# A nanobody against a Sphingomonadales acyl-CoA thioesterase

The starting design is a nanobody that lies across a helix and a neighbouring strand of its target, an acyl-CoA thioesterase from Sphingomonadales.

Target: MTPFERKITATQDDIDELGHVNNAVWVRWIQDMATAHWTAVADPDHVDAYVWVVTRHEIDYLRAVLPGETVTGHTWVGEAPKGARFDRHVEFVGEDGKPRVRAKTTWAIIDKASGRPIRVPPDVAAPFLK

Starting nanobody: EVKLVESGGGLVQPGGSLRLSCAASGFTFSSYFMGWYRQTPGKQRDLVADISSSGTPSYGDSVKGRFTISRDNTKNTVYLQMNSLKPEDTAVYYCAAAYNGYYILSYWGQGTQVTVSS

Backbone model:
């Protein structure tokens, strides 16, 4: 499976008073990566049945990004789920190939019908595991 | 109730153009990430293009330069302008909406057929 990628170009609305992409904007872009990956890869029936809720972000801010710069986001799942929880990795690299931001995010799966956390079903996880 | 209704598909000659529309209701459209995906029988869905709530587009490599995604928040509609169509673009095209926040909640439309053939 080819790693999931998205390109994002920073606009002026993304920029803080220091002239770089705002730290909170990075949280949004990290969530966008997870959302886009789930939407692209998951079985439509699973998309209809489940909600993922983020419970933890671990973010390393390695290099600033300037207005007009384009980064490539990469995301993957490295390990099997633990109960209701599934960890995701996200990395953004610049046009020079050097990392800008690196993150690990933890998501919990919620069954839409019951509104409750469930154990991640193996068939839900399978498309995301190598 | 969330609804996504695609329209604008059809049969077109190679080199031709089509414009797809996806009318959305049942959620706050301006807060949602919108996208177009396509699927041929026996294959996984491919990301064609998506557009953030703030209007930033992203494109798959095979369509970049030929397709343009846009959104009109006053009409709750996302569009895909498809130019220079090739037989390889033949697929069912699906609109998708995804919440951009602390949770992932996604919706799919029913799809519209695009066929590029002589």
């Amino acid at each position: 499976m080819t790693p999931f990628e998205r390109k994002i170009t920073a606009t002026q609305d993304d920029i803080d008073e220091l002239g770089h992409v705002n730290n909170a904007v990075w949280v949004r872009w990290i969530q966008d990566m997870a959302t886009a990956h789930w939407t692209a890869v998951a079985d439509p029936d699973h998309v209809d049945a489940y909600v993922w809720v983020v419970t933890r972000h671990e973010i390393d801010y390695l290099r600033a990004v300037l207005p007009g710069e384009t980064v490539t986001g990469h995301t993957w799942v490295g390990e099997a789920p633990k109960g209701a929880r599934f960890d995701r990795h996200v990395e953004f690299v610049g046009e020079d190939g050097k990392p800008r931001v690196r993150a690990k995010t933890t998501w919990a799966i919620i069954d839409k019908a019951s509104g409750r956390p469930i154990r991640v079903p193996p068939d839900v996880a399978a498309p995301f595991l190598k | 109730e969330v609804k996504l209704v695609e329209s604008g598909g059809g049969l077109v000659q190679p080199g031709g153009s089509l414009r797809l529309s996806c009318a959305a209701s049942g959620f706050t459209f301006s807060s949602y990430f919108m996208g177009w995906y396509r699927q041929t029988p026996g294959k996984q869905r491919d990301l064609v293009a998506d557009i953030s709530s703030s209007g930033t587009p992203s494109y798959g490599d095979s369509v970049k330069g030929r397709f343009t995604i846009s959104r009109d928040n006053t009409k709750n509609t996302v569009y895909l302008q498809m130019n220079s169509l090739k037989p390889e673009d033949t697929a069912v095209y699906y609109c998708a909406a995804a919440y951009n926040g602390y949770y992932i909640l996604s919706y799919w439309g029913q799809g519209t057929q695009v066929t590029v053939s002589s």

Numbering is sequential along each chain and follows no antibody scheme. Residues belong to the nanobody unless marked as the target's. CDR3 pairs with the strand, the backbones of Y102 and I104 hydrogen-bonding to those of target V54 and W52. F33 of CDR1 and the framework residues Y37 and W108 rest against the helix around target A36 and T39. All structures and outcomes here are computed, and none has been confirmed by experiment.

## Round 1: D50E

D50, in CDR2, forms a salt bridge with target R6. Introducing D50E is predicted to lower binding. The variant cannot be placed reliably, so its contacts are unknown. Since the charge is conserved, the extra length may be the difficulty. D50 stays.

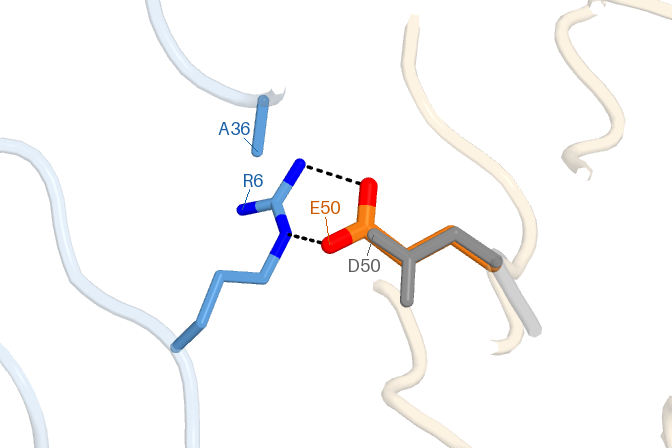
D50E beside target R6 and A36, with the old side chain gray, the new one orange and target residues blue. Here and below, any dashes link polar atoms that lie close in one sampled model; a bond that most other predictions lack is treated as absent in the text.

## Round 2: D50I/Y102F

D50I replaces the partner of target R6 with a branched hydrocarbon, while Y102F removes a hydroxyl from the CDR3 residue paired with target V54. For this variant, we'd expect binding to be far weaker than the parent's. No dependable pose emerges, and this round alone cannot separate the mutations. Neither is kept.

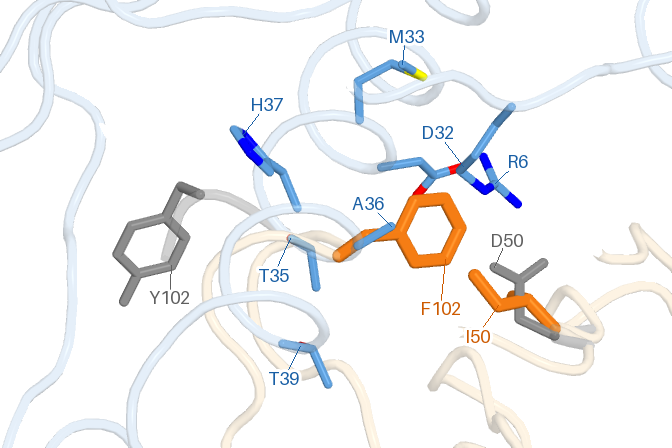
D50I/Y102F laid onto the parent's pose, near target R6, D32, T35, A36 and T39.

## Round 3: A98H

A98, in CDR3, only grazes target T35 and T39. The computed result for A98H is much tighter binding. Histidine packs against target T39, probably filling space that alanine leaves empty. Nearby, F33 reaches target T35 and Y37 trades packing for a hydrogen bond to the backbone of target T39, although S106 loses its bond to that threonine. This variant becomes the parent.

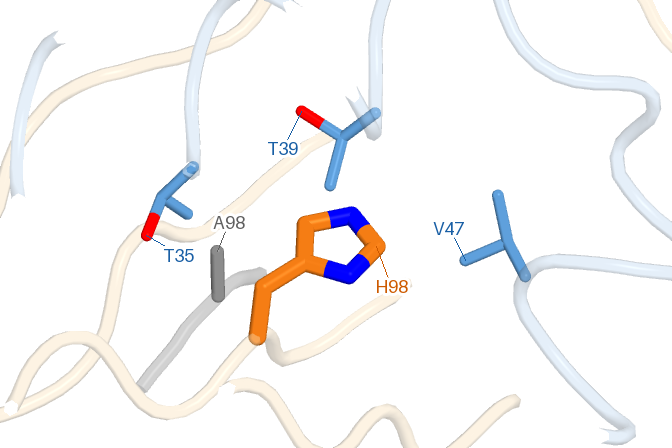
A98H with target T35, T39 and V47.

## Round 4: L105T

L105, in CDR3, lies against target V51 and K112. L105T yields a binder predicted to be about equivalent to the parent. Threonine retains target V51 but loses K112, suggesting that the leucine's longer reach adds little. The parent keeps L105.

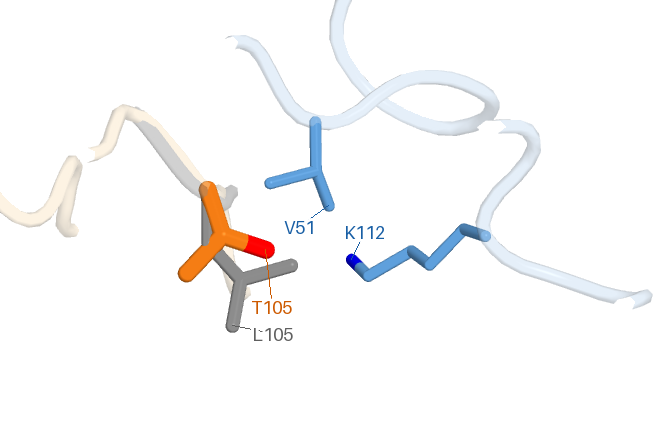
L105T with target V51 and K112.

## Round 5: D50S

D50 still pairs with target R6, and serine is smaller and uncharged. Introducing D50S is predicted to leave binding essentially intact. Serine makes no lasting target contact, so the salt bridge appears dispensable. Taken with D50E, this suggests that a short side chain matters more than charge. The parent is unchanged.

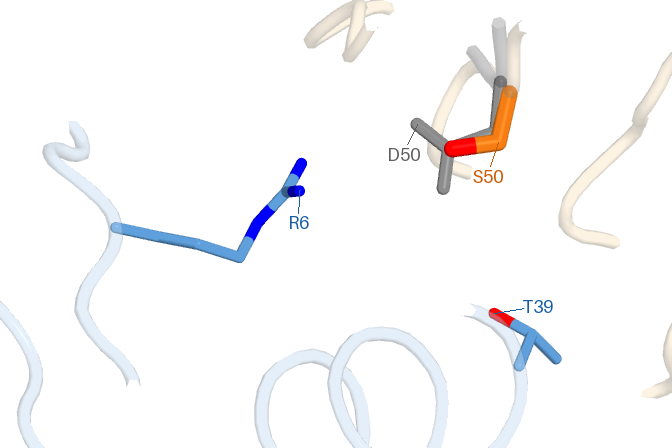
D50S with target R6 and T39.

## Round 6: D50I/L105V

Isoleucine again replaces the aspartate facing target R6, and valine shortens the leucine touching target V51 and K112. We'd expect this variant to bind far more weakly than the parent. Its pose is uncertain. Suspicion falls on D50I, which both double mutants share, especially as position 105 tolerates the valine-shaped threonine. Both mutations are dropped.

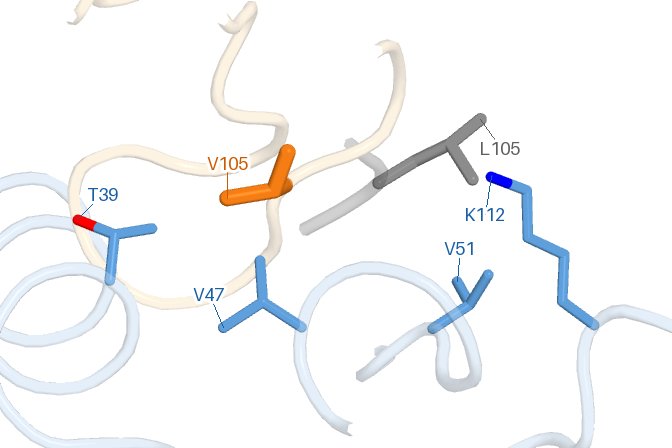
L105V laid onto the parent's pose, with target T39, V47, V51 and K112.

## Round 7: N100S

N100, in CDR3, touches and hydrogen-bonds to target D32 and T35. Computed binding for N100S is much tighter. Serine keeps both hydrogen bonds with less bulk, which may let the nanobody settle better on the helix. In the framework, Y37 now meets target P44 and R45 forms a salt bridge with target D45. N100S is carried forward.

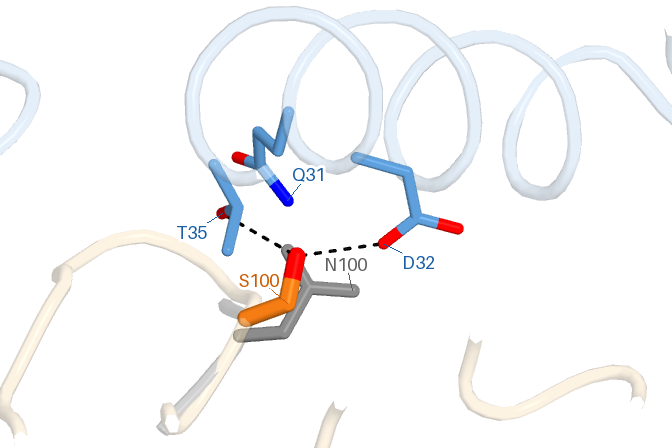
N100S with target Q31, D32 and T35.

## Round 8: S53T/H98I

S53, in CDR2, scarcely reaches target D32, while H98 rests on target T39. Together, S53T/H98I yield a binder predicted to be tighter. T53 hydrogen-bonds to target D32, and I98 preserves the packing on target T39. R45 adds a salt bridge to target D48, and D50 leaves target R6 to hydrogen-bond with target T39. The new polar contacts may explain the gain, but neither mutation can be credited alone. Both enter the parent.

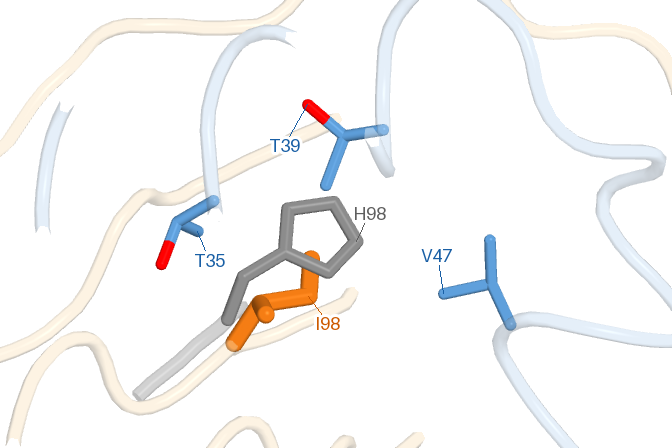
H98I with target T35, T39 and V47.

## Round 9: I104N

I104, in CDR3, sits among target A34, T35, W52 and W107 and pairs with the backbone of target W52. Introducing I104N is predicted to leave binding about the same. Asparagine gives up most of the packing but keeps the pairing and adds a hydrogen bond to the same target backbone, which may compensate. The parent retains I104.

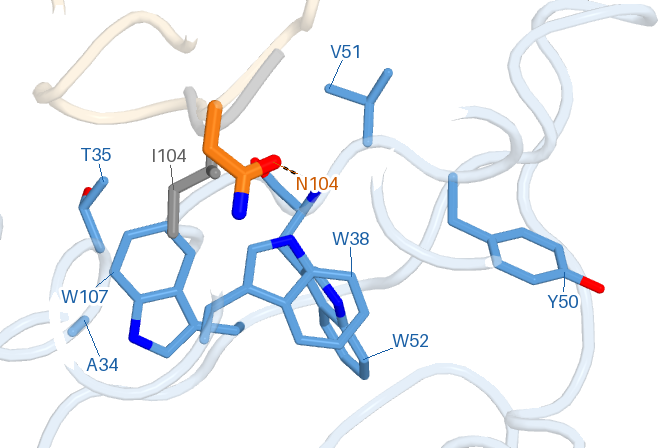
I104N among target A34, T35, W38, W52 and W107.

## Round 10: S58W/I98N

S58, in CDR2, brushes target R6, and I98 contacts target T39. For S58W/I98N, we'd expect weaker binding than the parent's. Tryptophan lies against target R6 and asparagine still meets target T39, but R45 loses its bridge to target D45 and Y37 leaves target P44. Gains near target R6 apparently do not repay these framework losses, whichever mutation causes them. Neither is kept.

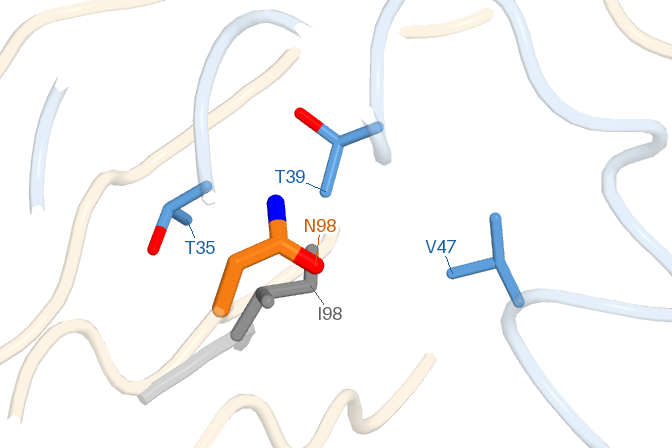
I98N with target T35, T39 and V47.

## Round 11: Y102F

Y102 touches target V54 and pairs with its backbone. Computed binding for Y102F alone is essentially unaltered. Phenylalanine preserves both interactions and also meets target V53, so the hydroxyl seems unnecessary. This further implicates D50I in round 2, although the parent has since changed. Y102 stays.

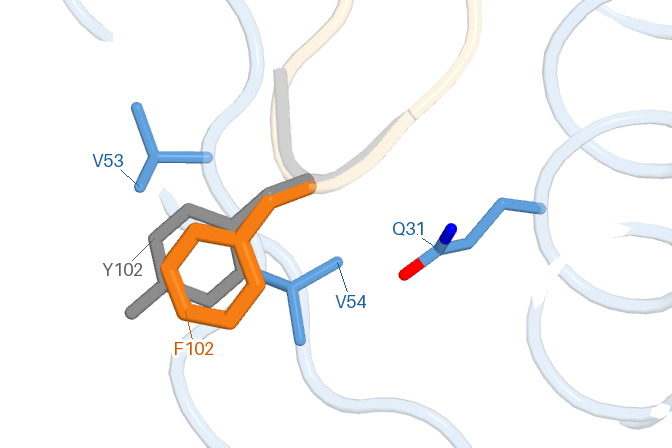
Y102F with target Q31, V53 and V54.

## Round 12: F33S/I98L

F33 covers target D32, T35 and A36, with I98 alongside on target T39. F33S/I98L yields a binder predicted to be far looser. Leucine touches target T35 and T39, but serine finds no stable contact. The pose shifts, and R45 loses its bridge to target D45. Loss of the ring is a plausible cause, though it is not isolated here. The parent stands.

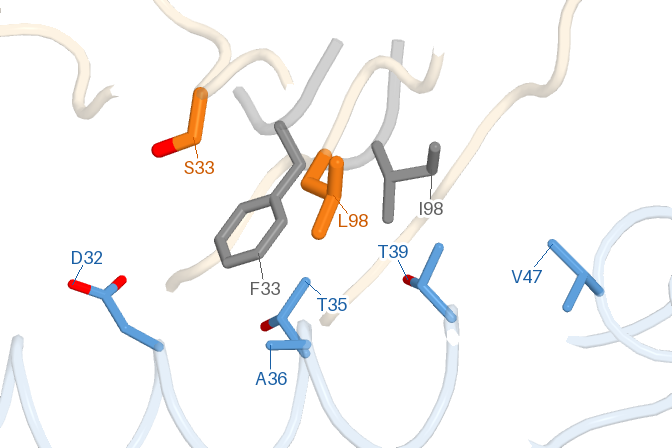
F33S/I98L with target D32, T35, A36, T39 and V47.

## Round 13: F33L/S58A

F33L puts an aliphatic side chain over target D32, T35 and A36, and S58A removes a hydroxyl near target R6. Introducing the pair is predicted to lower binding sharply. Leucine retains only target D32, while alanine remains peripheral. Reduced coverage of the helix is the likelier cause, though S58A may contribute. Both are discarded.

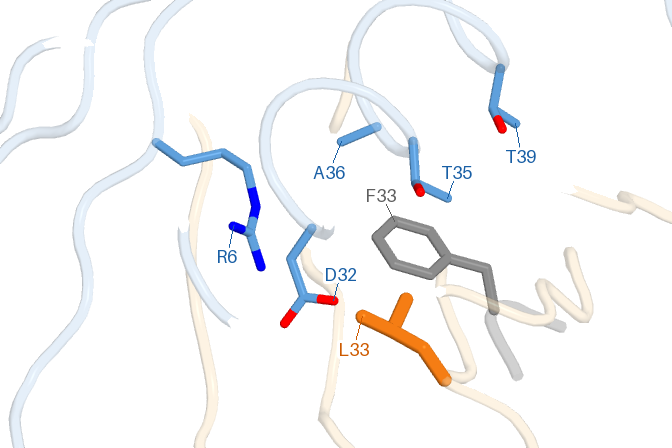
F33L with target R6, D32, T35, A36 and T39.

## Round 14: F33I

Here the ring spanning target D32, T35 and A36 is replaced with no other change. For F33I, we'd expect weaker binding than the parent's. Isoleucine hardly reaches target T35, and the hydrogen bonds from D50 and T53 disappear. Hydrophobicity alone seems insufficient, and the ring's breadth probably matters. F33 is retained.

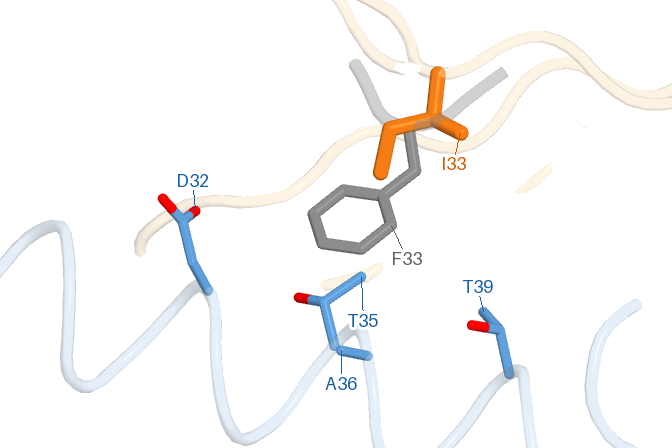
F33I with target D32, T35, A36 and T39.

## Round 15: G101D

G101, in CDR3, makes only glancing contact with target Q31 and W107. Computed binding for G101D is much weaker. Aspartate gains a hydrogen bond to target Q31, but R45 loses target D48 and S106 loses its packing on target V47. The local contacts do not explain so large a drop. The loop may need glycine's flexibility, or the new charge may be repelled by target D32. G101 stays.

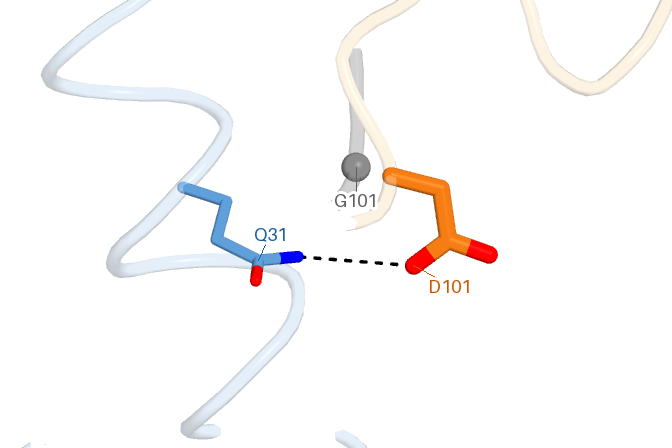
G101D with target Q31.

## What this target wants

The best design is the round 8 variant, which carries S53T/A98I/N100S relative to the start. It is predicted to bind far better, with a confidently modelled interface.

Final nanobody: EVKLVESGGGLVQPGGSLRLSCAASGFTFSSYFMGWYRQTPGKQRDLVADISTSGTPSYGDSVKGRFTISRDNTKNTVYLQMNSLKPEDTAVYYCAAIYSGYYILSYWGQGTQVTVSS

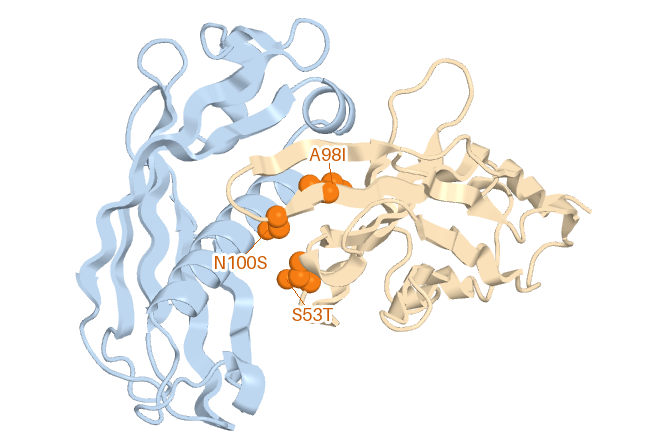
The final complex, with the target pale blue, the nanobody pale orange and side chains that differ from the start as orange spheres.

The predictions favor close coverage of the target helix from D32 to T39. That means phenylalanine at nanobody position 33, a residue larger than alanine at 98, such as histidine or isoleucine, and a small hydrogen-bonding serine at 100. In the best design, T53 also bonds to target D32, and the positive R45 pairs with target D45 and D48.

Along the target strand, the predictions favor keeping the backbone pairing and allow more side-chain freedom: tyrosine or phenylalanine at 102, isoleucine or asparagine at 104, and leucine or threonine at 105.

They also favor a short polar residue at 50 and glycine at 101. The changes to avoid are glutamate and probably isoleucine at 50, aspartate at 101, loss of the ring at 33, and the S58W/I98N pair, whose new contacts come at the expense of existing ones.